# Nanobody variants against phosphonoacetate hydrolase

The nanobody covers a surface of phosphonoacetate hydrolase made up of a loop of alternating hydrophobic and basic residues, a largely nonpolar strand, and an acidic patch around a phenylalanine.

Target sequence: MEVKDSNGNLLNDGDSVTVIKDLKVRGSSGVIKRGTMVRNIRLTDFEGEVEGKVEKTMMVLKTEFLKKA

Starting nanobody: QLQLVESGGGLVQAGGSLRLSCTASGSADYMGWFRQGPGKEREFVAYIFIADGKTYYADSVKGRFTISRDNAKNTLYLQMNSLKSEDTAVYYCAADIFLGDVYQRVWGKGTRVTVSS

Modelled complex:
């Protein structure tokens, strides 16, 4: 299984990514702004996503919205 | 905050059956099961999309395990048949909650299944 960012670059555990557009988040946090860096990502069992911590909360982020930093 | 409580784990002989349950304190968009065997990384077992009931299984459990849900009780089940020693693991209930452009994956504390020969 290969997990790739929005440009087709391979992603691995521990990589950093940046968000390529504003991501809407229901609840108190509101929006993850374009350009936000998410460090130390974790791969999952599924292609097209990674786990990353945003403002102390572990989120699942779609790789189509991410660019390898 | 959504909470997931698993039950139904135990000791069972190879070839036997066991049913796991997971009760959720609220709504989720996907629910499913992962497991972690001794010295291994957590691995996907089965998922169900709550809205339409479509199910997904890891190749290693297809034909032996069945995921199902009781909407009235907000409870997820995993029926495990034809159990093998390699099915020994802590089984974790998981749920995905869509938050717009991202989602949150929530985990239960796990229930231990031991398959003896």
């Amino acid at each position: 299984m290969e997990v790739k960012d929005s440009n087709g670059n391979l992603l691995n555990d521990g990589d950093s990514v940046t968000v390529i557009k504003d991501l809407k988040v229901r609840g108190s946090s509101g929006v993850i702004k374009r350009g936000t860096m998410v460090r130390n990502i974790r791969l999952t069992d599924f292609e097209g996503e990674v786990e990353g911590k945003v403002e102390k909360t572990m989120m699942v982020l779609k790789t189509e919205f991410l660019k390898k930093a | 905050q959504l909470q997931l409580v698993e039950s139904g784990g135990g000791l069972v002989q190879a070839g036997g059956s066991l049913r796991l349950s997971c009760t959720a304190s609220g709504s989720a968009d996907y629910m499913g099961w992962f497991r972690q065997g001794p010295g291994k990384e957590r691995e996907f077992v089965a998922y169900i999309f709550i809205a339409d009931g479509k199910t997904y299984y890891a190749d290693s459990v297809k034909g032996r395990f069945t995921i199902s849900r009781d909407n009235a009780k907000n409870t997820l089940y995993l029926q495990m048949n034809s159990l093998k020693s390699e099915d020994t693991a802590v089984y974790y209930c998981a749920a995905d909650i869509f938050l717009g452009d991202v989602y949150q994956r929530v985990w239960g504390k796990g229930t231990r299944v031991t398959v003896s020969s």

Numbering is sequential along each chain, not by an antibody scheme. The binder's CDR3 loop runs along target Leu23 to Arg26, meets the strand at Met59 to Leu61, and reaches Phe46 and Glu49. Binder framework residues Phe34 and Phe44 rest against target Asp45 and Phe46.

All structures and binding changes here are computed, with no measurement to confirm them. Each variant is built from and compared with the reference, the best design so far.

## 1. L99D

L99D underperforms the starting design in silico by a wide margin. Binder Leu99, in CDR3, lies against target Val25 and makes a main-chain hydrogen bond with Arg26. With aspartate there is no reliable model of the complex, perhaps because a carboxylate is a poor neighbour for valine.

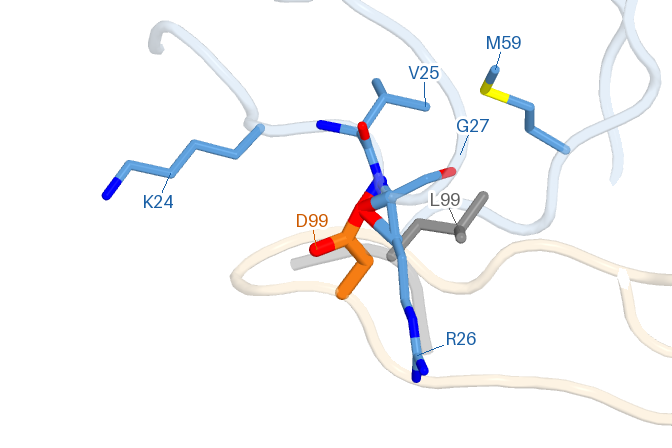
L99D, with the old side chain gray, the new one orange, and target residues including Lys24, Val25 and Arg26 blue. Each close-up shows one of several predicted models, with close polar atoms joined by dashes; the text goes by what most predictions agree on, which may be fewer bonds.

## 2. L99W and V102F

With L99W and V102F, the nanobody is predicted to bind far more weakly. Binder Leu99 covers target Val25, while Val102 nestles among target Leu23, Val25, Met59 and Leu61. The variant finds no convincing placement. The larger rings may crowd this site, though neither edit is isolated.

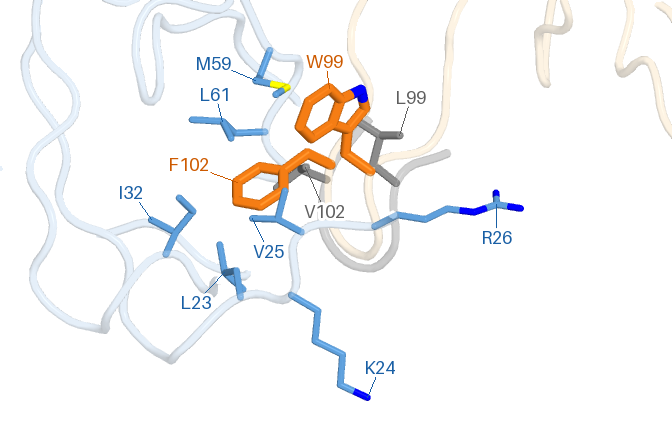
L99W and V102F near target Leu23, Val25, Met59 and Leu61.

## 3. F98I and R105G

Together, F98I and R105G underperform severely in silico. Binder Phe98 hydrogen-bonds through its backbone to target Arg26, and binder Arg105 lies against target Phe46 while forming a salt bridge with Glu49. The variant's position is uncertain. Glycine cannot supply that bridge, but either edit could be responsible.

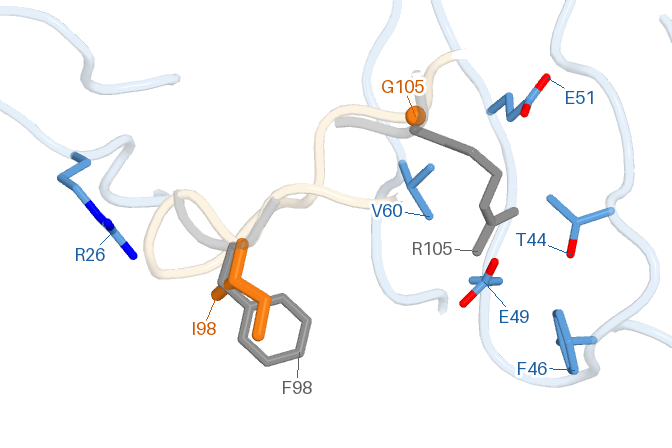
F98I and R105G with target Arg26, Phe46 and Glu49.

## 4. R105S

Predicted binding is much weaker with R105S, and no dependable complex emerges. Serine is polar but short and neutral, so it probably replaces neither arginine's charge pairing with target Glu49 nor its contact with Phe46.

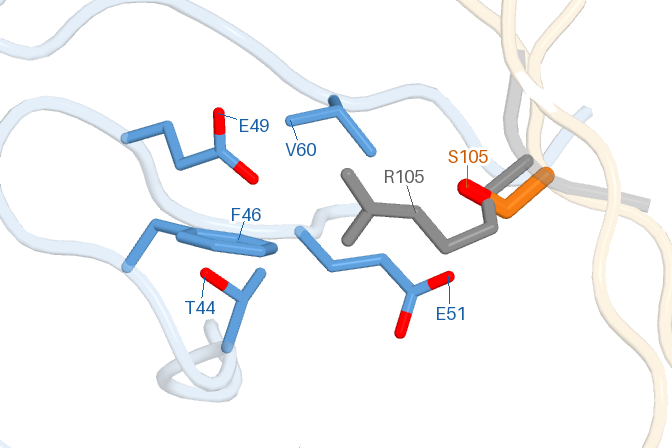
R105S beside target Thr44, Phe46, Glu49 and Glu51.

## 5. F98L

F98L falls far behind the reference in silico. Binder Phe98 engages target Arg26 only through its backbone, which leucine shares, yet the variant cannot be placed reliably. The contacts do not explain this; the ring might support the shape of CDR3.

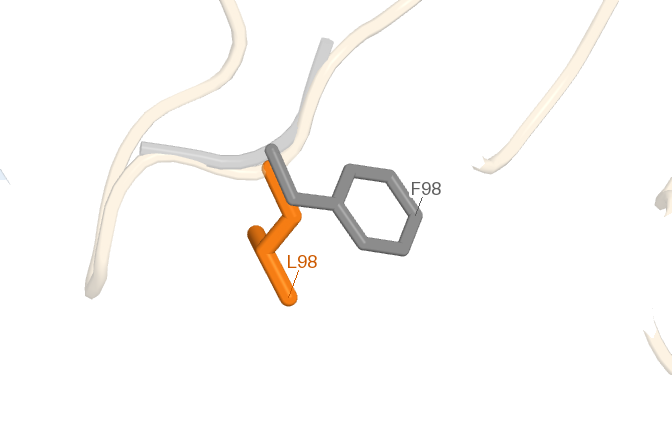
F98L, with no target residue close enough to be drawn.

## 6. G100Y

G100Y is predicted to bind more tightly. Binder Gly100 only grazes target Lys24 and Arg26, whereas tyrosine lies against both and against Val25. Neighbouring binder Leu99 also gains packing with Arg26. The long hydrocarbon stems of lysine and arginine suit an aromatic ring, which plausibly accounts for the gain. This variant becomes the reference.

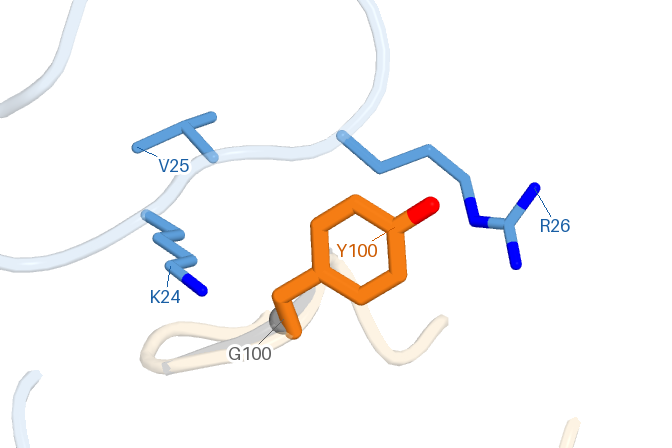
G100Y alongside target Lys24, Val25 and Arg26.

## 7. L99E and D101Q

The pair L99E and D101Q greatly underperforms the new reference in silico. Binder Leu99 now touches target Val25 and Arg26. Binder Asp101 sits against Leu23 and Lys24, hydrogen-bonding to the Lys24 backbone through both its main chain and its side chain. The variant has no well-defined binding mode, which could reflect the charge at 99, the longer amide at 101, or both.

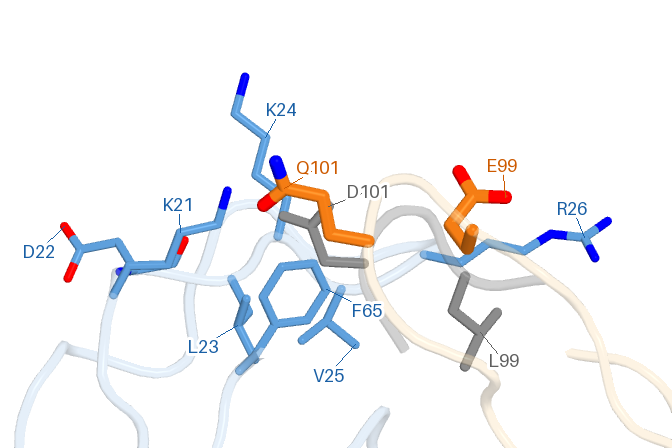
L99E and D101Q along target Lys21 to Arg26.

## 8. D101A and R105M

D101A with R105M is expected to bind far more weakly, and its placement is unresolved. Alanine lacks the carboxylate that bonds to the backbone of target Lys24, and methionine lacks the charge that pairs with Glu49. Their separate costs are unknown.

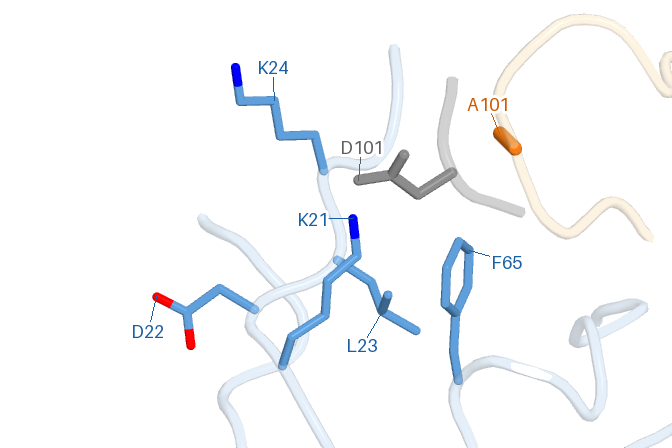
D101A near target Leu23 and Lys24, with the variant laid onto the reference pose.

## 9. Q104E

Q104E underperforms in silico, though less drastically than the earlier losing variants. Binder Gln104 brushes target Met58, while glutamate keeps no consistent contact. So marginal a contact explains little, but extra negative charge may be unwelcome near the target's acidic patch.

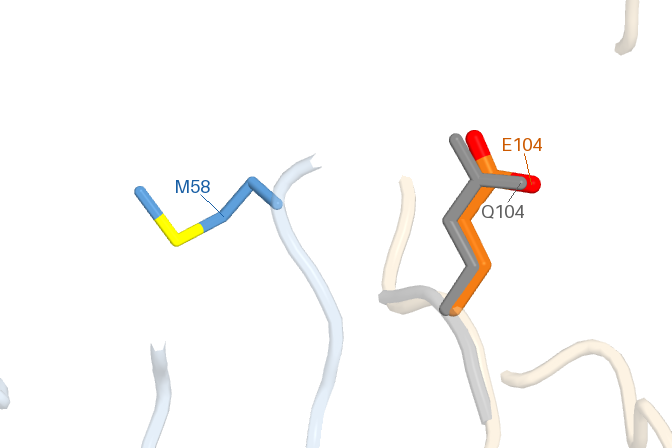
Q104E next to target Met58.

## 10. R105L

R105L brings a large drop in predicted binding, leaving no trustworthy arrangement of the partners. Leucine could in principle cover target Phe46, as arginine does, but cannot form a salt bridge with Glu49. Hydrophobic bulk alone appears insufficient here.

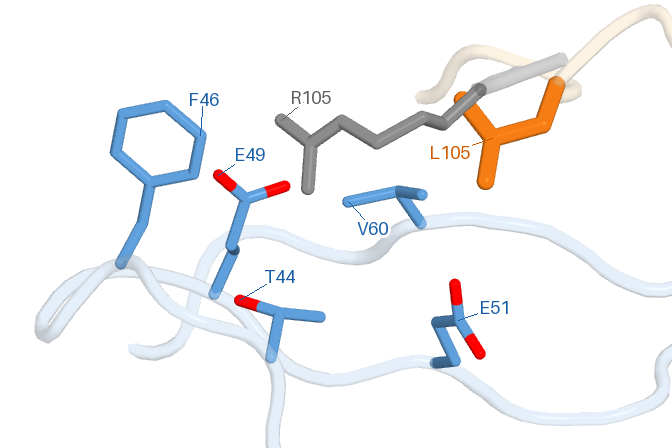
R105L with target Phe46, Glu49 and Val60.

## 11. R105G

On its own, R105G underperforms heavily in silico. The side chain that meets target Phe46 and Glu49 is gone, and the complex is again poorly defined. The edit is therefore damaging without F98I, its companion in variant 3. Serine, leucine and glycine together suggest a need for arginine's reach and charge.

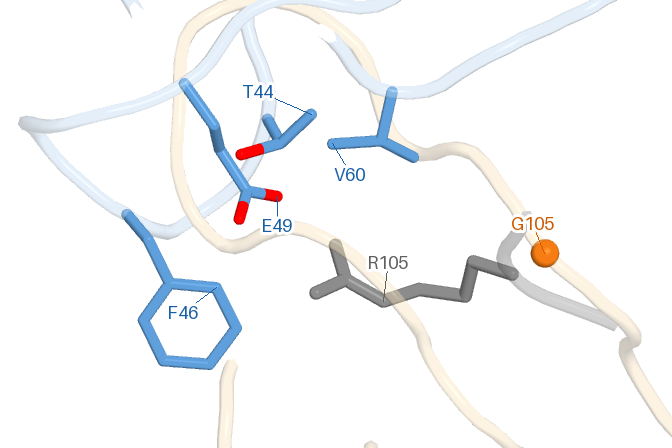
R105G laid onto the reference pose, near target Thr44, Phe46 and Glu49.

## 12. D101Y

The D101Y variant is predicted to bind much more weakly. Aspartate's compact side chain accepts a hydrogen bond from the backbone of target Lys24, whereas the tyrosine variant settles into no clear position. A bulky ring probably cannot reproduce that close geometry, even though tyrosine is favored one residue earlier.

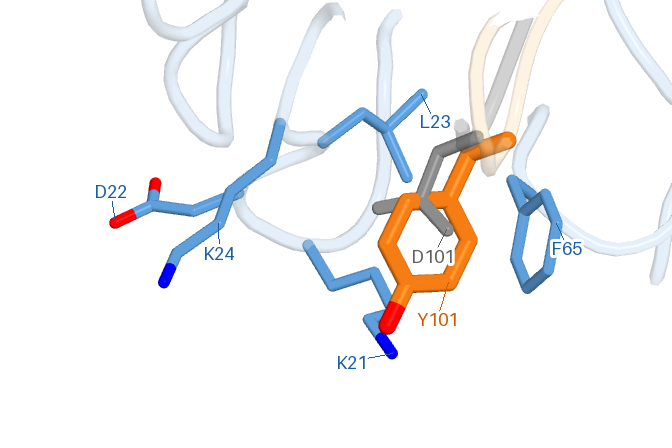
D101Y near target Asp22, Leu23, Lys24 and Phe65.

## 13. D101M and V102E

Combining D101M and V102E sharply weakens computed binding, and no credible complex results. Methionine gives up the side-chain hydrogen bond to target Lys24, while glutamate brings charge to valine's nonpolar seat among Leu23, Val25, Met59 and Leu61. Either could account for the loss.

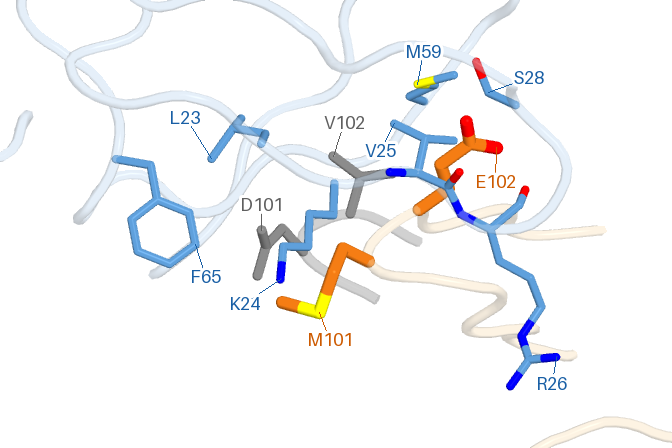
D101M and V102E laid onto the reference pose, with target Leu23, Lys24, Val25 and Met59.

## 14. Y103F

Y103F outperforms the reference in silico. Binder Phe103 keeps tyrosine's packing and main-chain hydrogen bond with target Val60, but loses the hydrogen bond to Glu49. The contacts alone do not explain the gain. Possibly the hydroxyl costs more to strip of water than its bond repays. The reference now carries G100Y and Y103F.

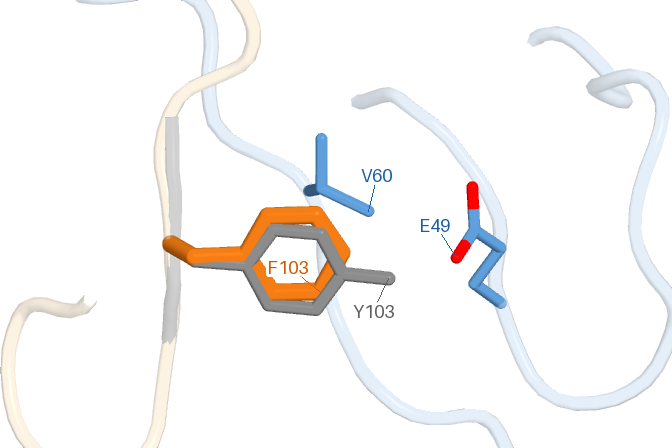
Y103F with target Glu49 and Val60.

## 15. V102Q

Modelled binding is far weaker with V102Q. Binder Val102 fits among target Leu23, Val25, Met59 and Leu61, and with glutamine the nanobody has no secure placement. A longer, polar side chain would probably struggle to find room or hydrogen-bond partners in this hydrophobic cluster.

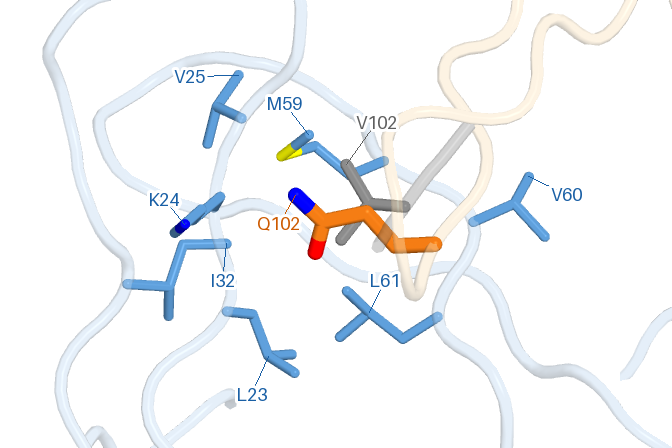
V102Q among target Leu23, Val25, Met59 and Leu61.

## 16. V102Y and F103D

V102Y plus F103D underperforms by a large margin in silico, with no reliable bound structure. Tyrosine may overfill the cluster that holds binder Val102. Aspartate removes the ring that covers target Val60 and may repel Glu49. The two effects cannot be separated.

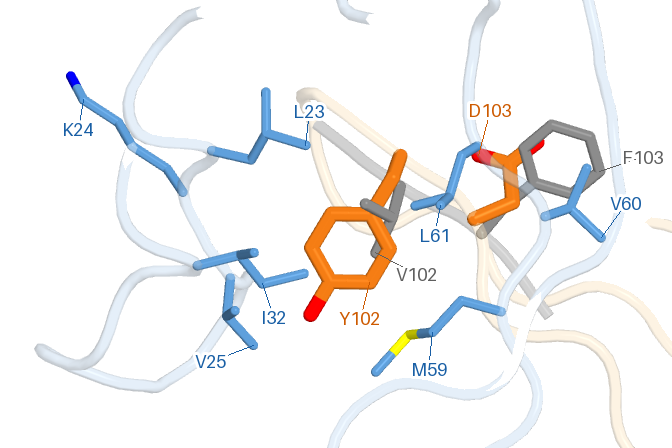
V102Y and F103D near target Leu23, Val25, Val60 and Leu61.

## 17. Y30R and Y47N

With Y30R and Y47N, the nanobody is predicted to bind more tightly. Neither binder Tyr30, in CDR1, nor Tyr47, just before CDR2, holds a lasting contact with the target. Both replacements touch target Phe46, with Arg30 forming a salt bridge to Glu49 and Asn47 a hydrogen bond to Asp45.

The surroundings also shift. Binder Phe34 trades target Phe46 for Thr44, and binder Phe49 picks up Phe46. Binder Phe44 loses its contact with Phe46 and its backbone hydrogen bond to Asp45, while binder Glu41 approaches the similarly charged target Asp13. A better match to the acidic patch plausibly outweighs these costs, though neither edit can be credited alone. Both are kept.

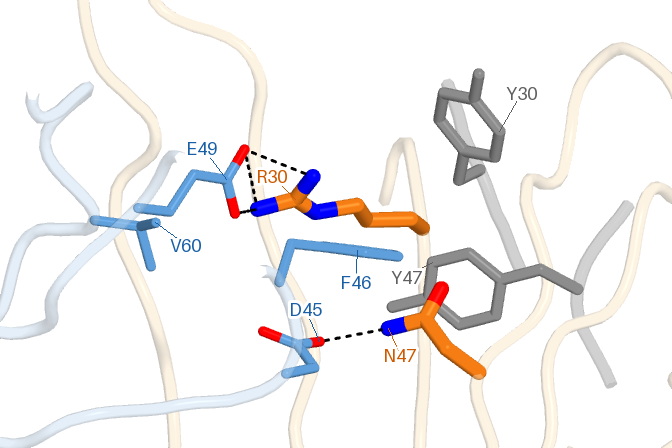
Y30R and Y47N with target Asp45, Phe46 and Glu49.

## The resulting design

The best design carries Y30R, Y47N, G100Y and Y103F, and far outperforms the start in silico.

Final sequence: QLQLVESGGGLVQAGGSLRLSCTASGSADRMGWFRQGPGKEREFVANIFIADGKTYYADSVKGRFTISRDNAKNTLYLQMNSLKSEDTAVYYCAADIFLYDVFQRVWGKGTRVTVSS

Its interface is modelled with confidence. Here target Glu49 pairs with binder Arg30, while binder Arg105 forms salt bridges with target Asp45 and Glu51, a hydrogen bond with Thr44, and a main-chain bond with Met58. Binder Trp107 also hydrogen-bonds to Glu51, and binder Tyr56 joins the residues around target Phe46. Possible repulsion remains between binder Glu41 and target Asp13, and between binder Asp96 and target Asp45.

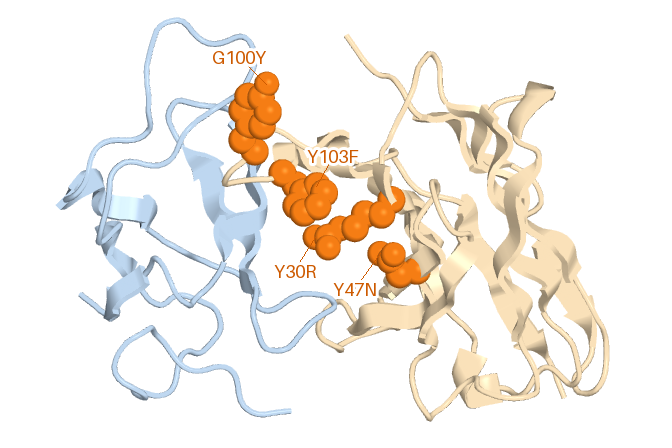
The whole final complex, with the target pale blue, the binder pale orange, and side chains that differ from the start as orange spheres.

## What this target wants from a binder

The predictions favor a CDR3 that pairs its backbone with the target's Lys24 to Arg26 loop and with the strand around Val60. Along the loop, they favor a nonpolar leucine at binder position 99, an aromatic tyrosine at 100 and a short aspartate at 101, with Phe98 retained, perhaps for shape. Toward the strand, they favor a compact hydrophobic valine at 102 and phenylalanine over tyrosine at 103.

At the acidic patch around target Phe46, the preference is for long cationic side chains and hydrogen-bond donors: binder Arg105, along with Arg30 and Asn47 as a pair.

The predictions argue against negative charge at binder positions 99 and 104, a large ring at 101, a polar residue at 102, and neutral replacements for Arg105. Aromatic bulk at 99 or 102 and an acid at 103 also look unfavorable, though that evidence comes only from combined edits.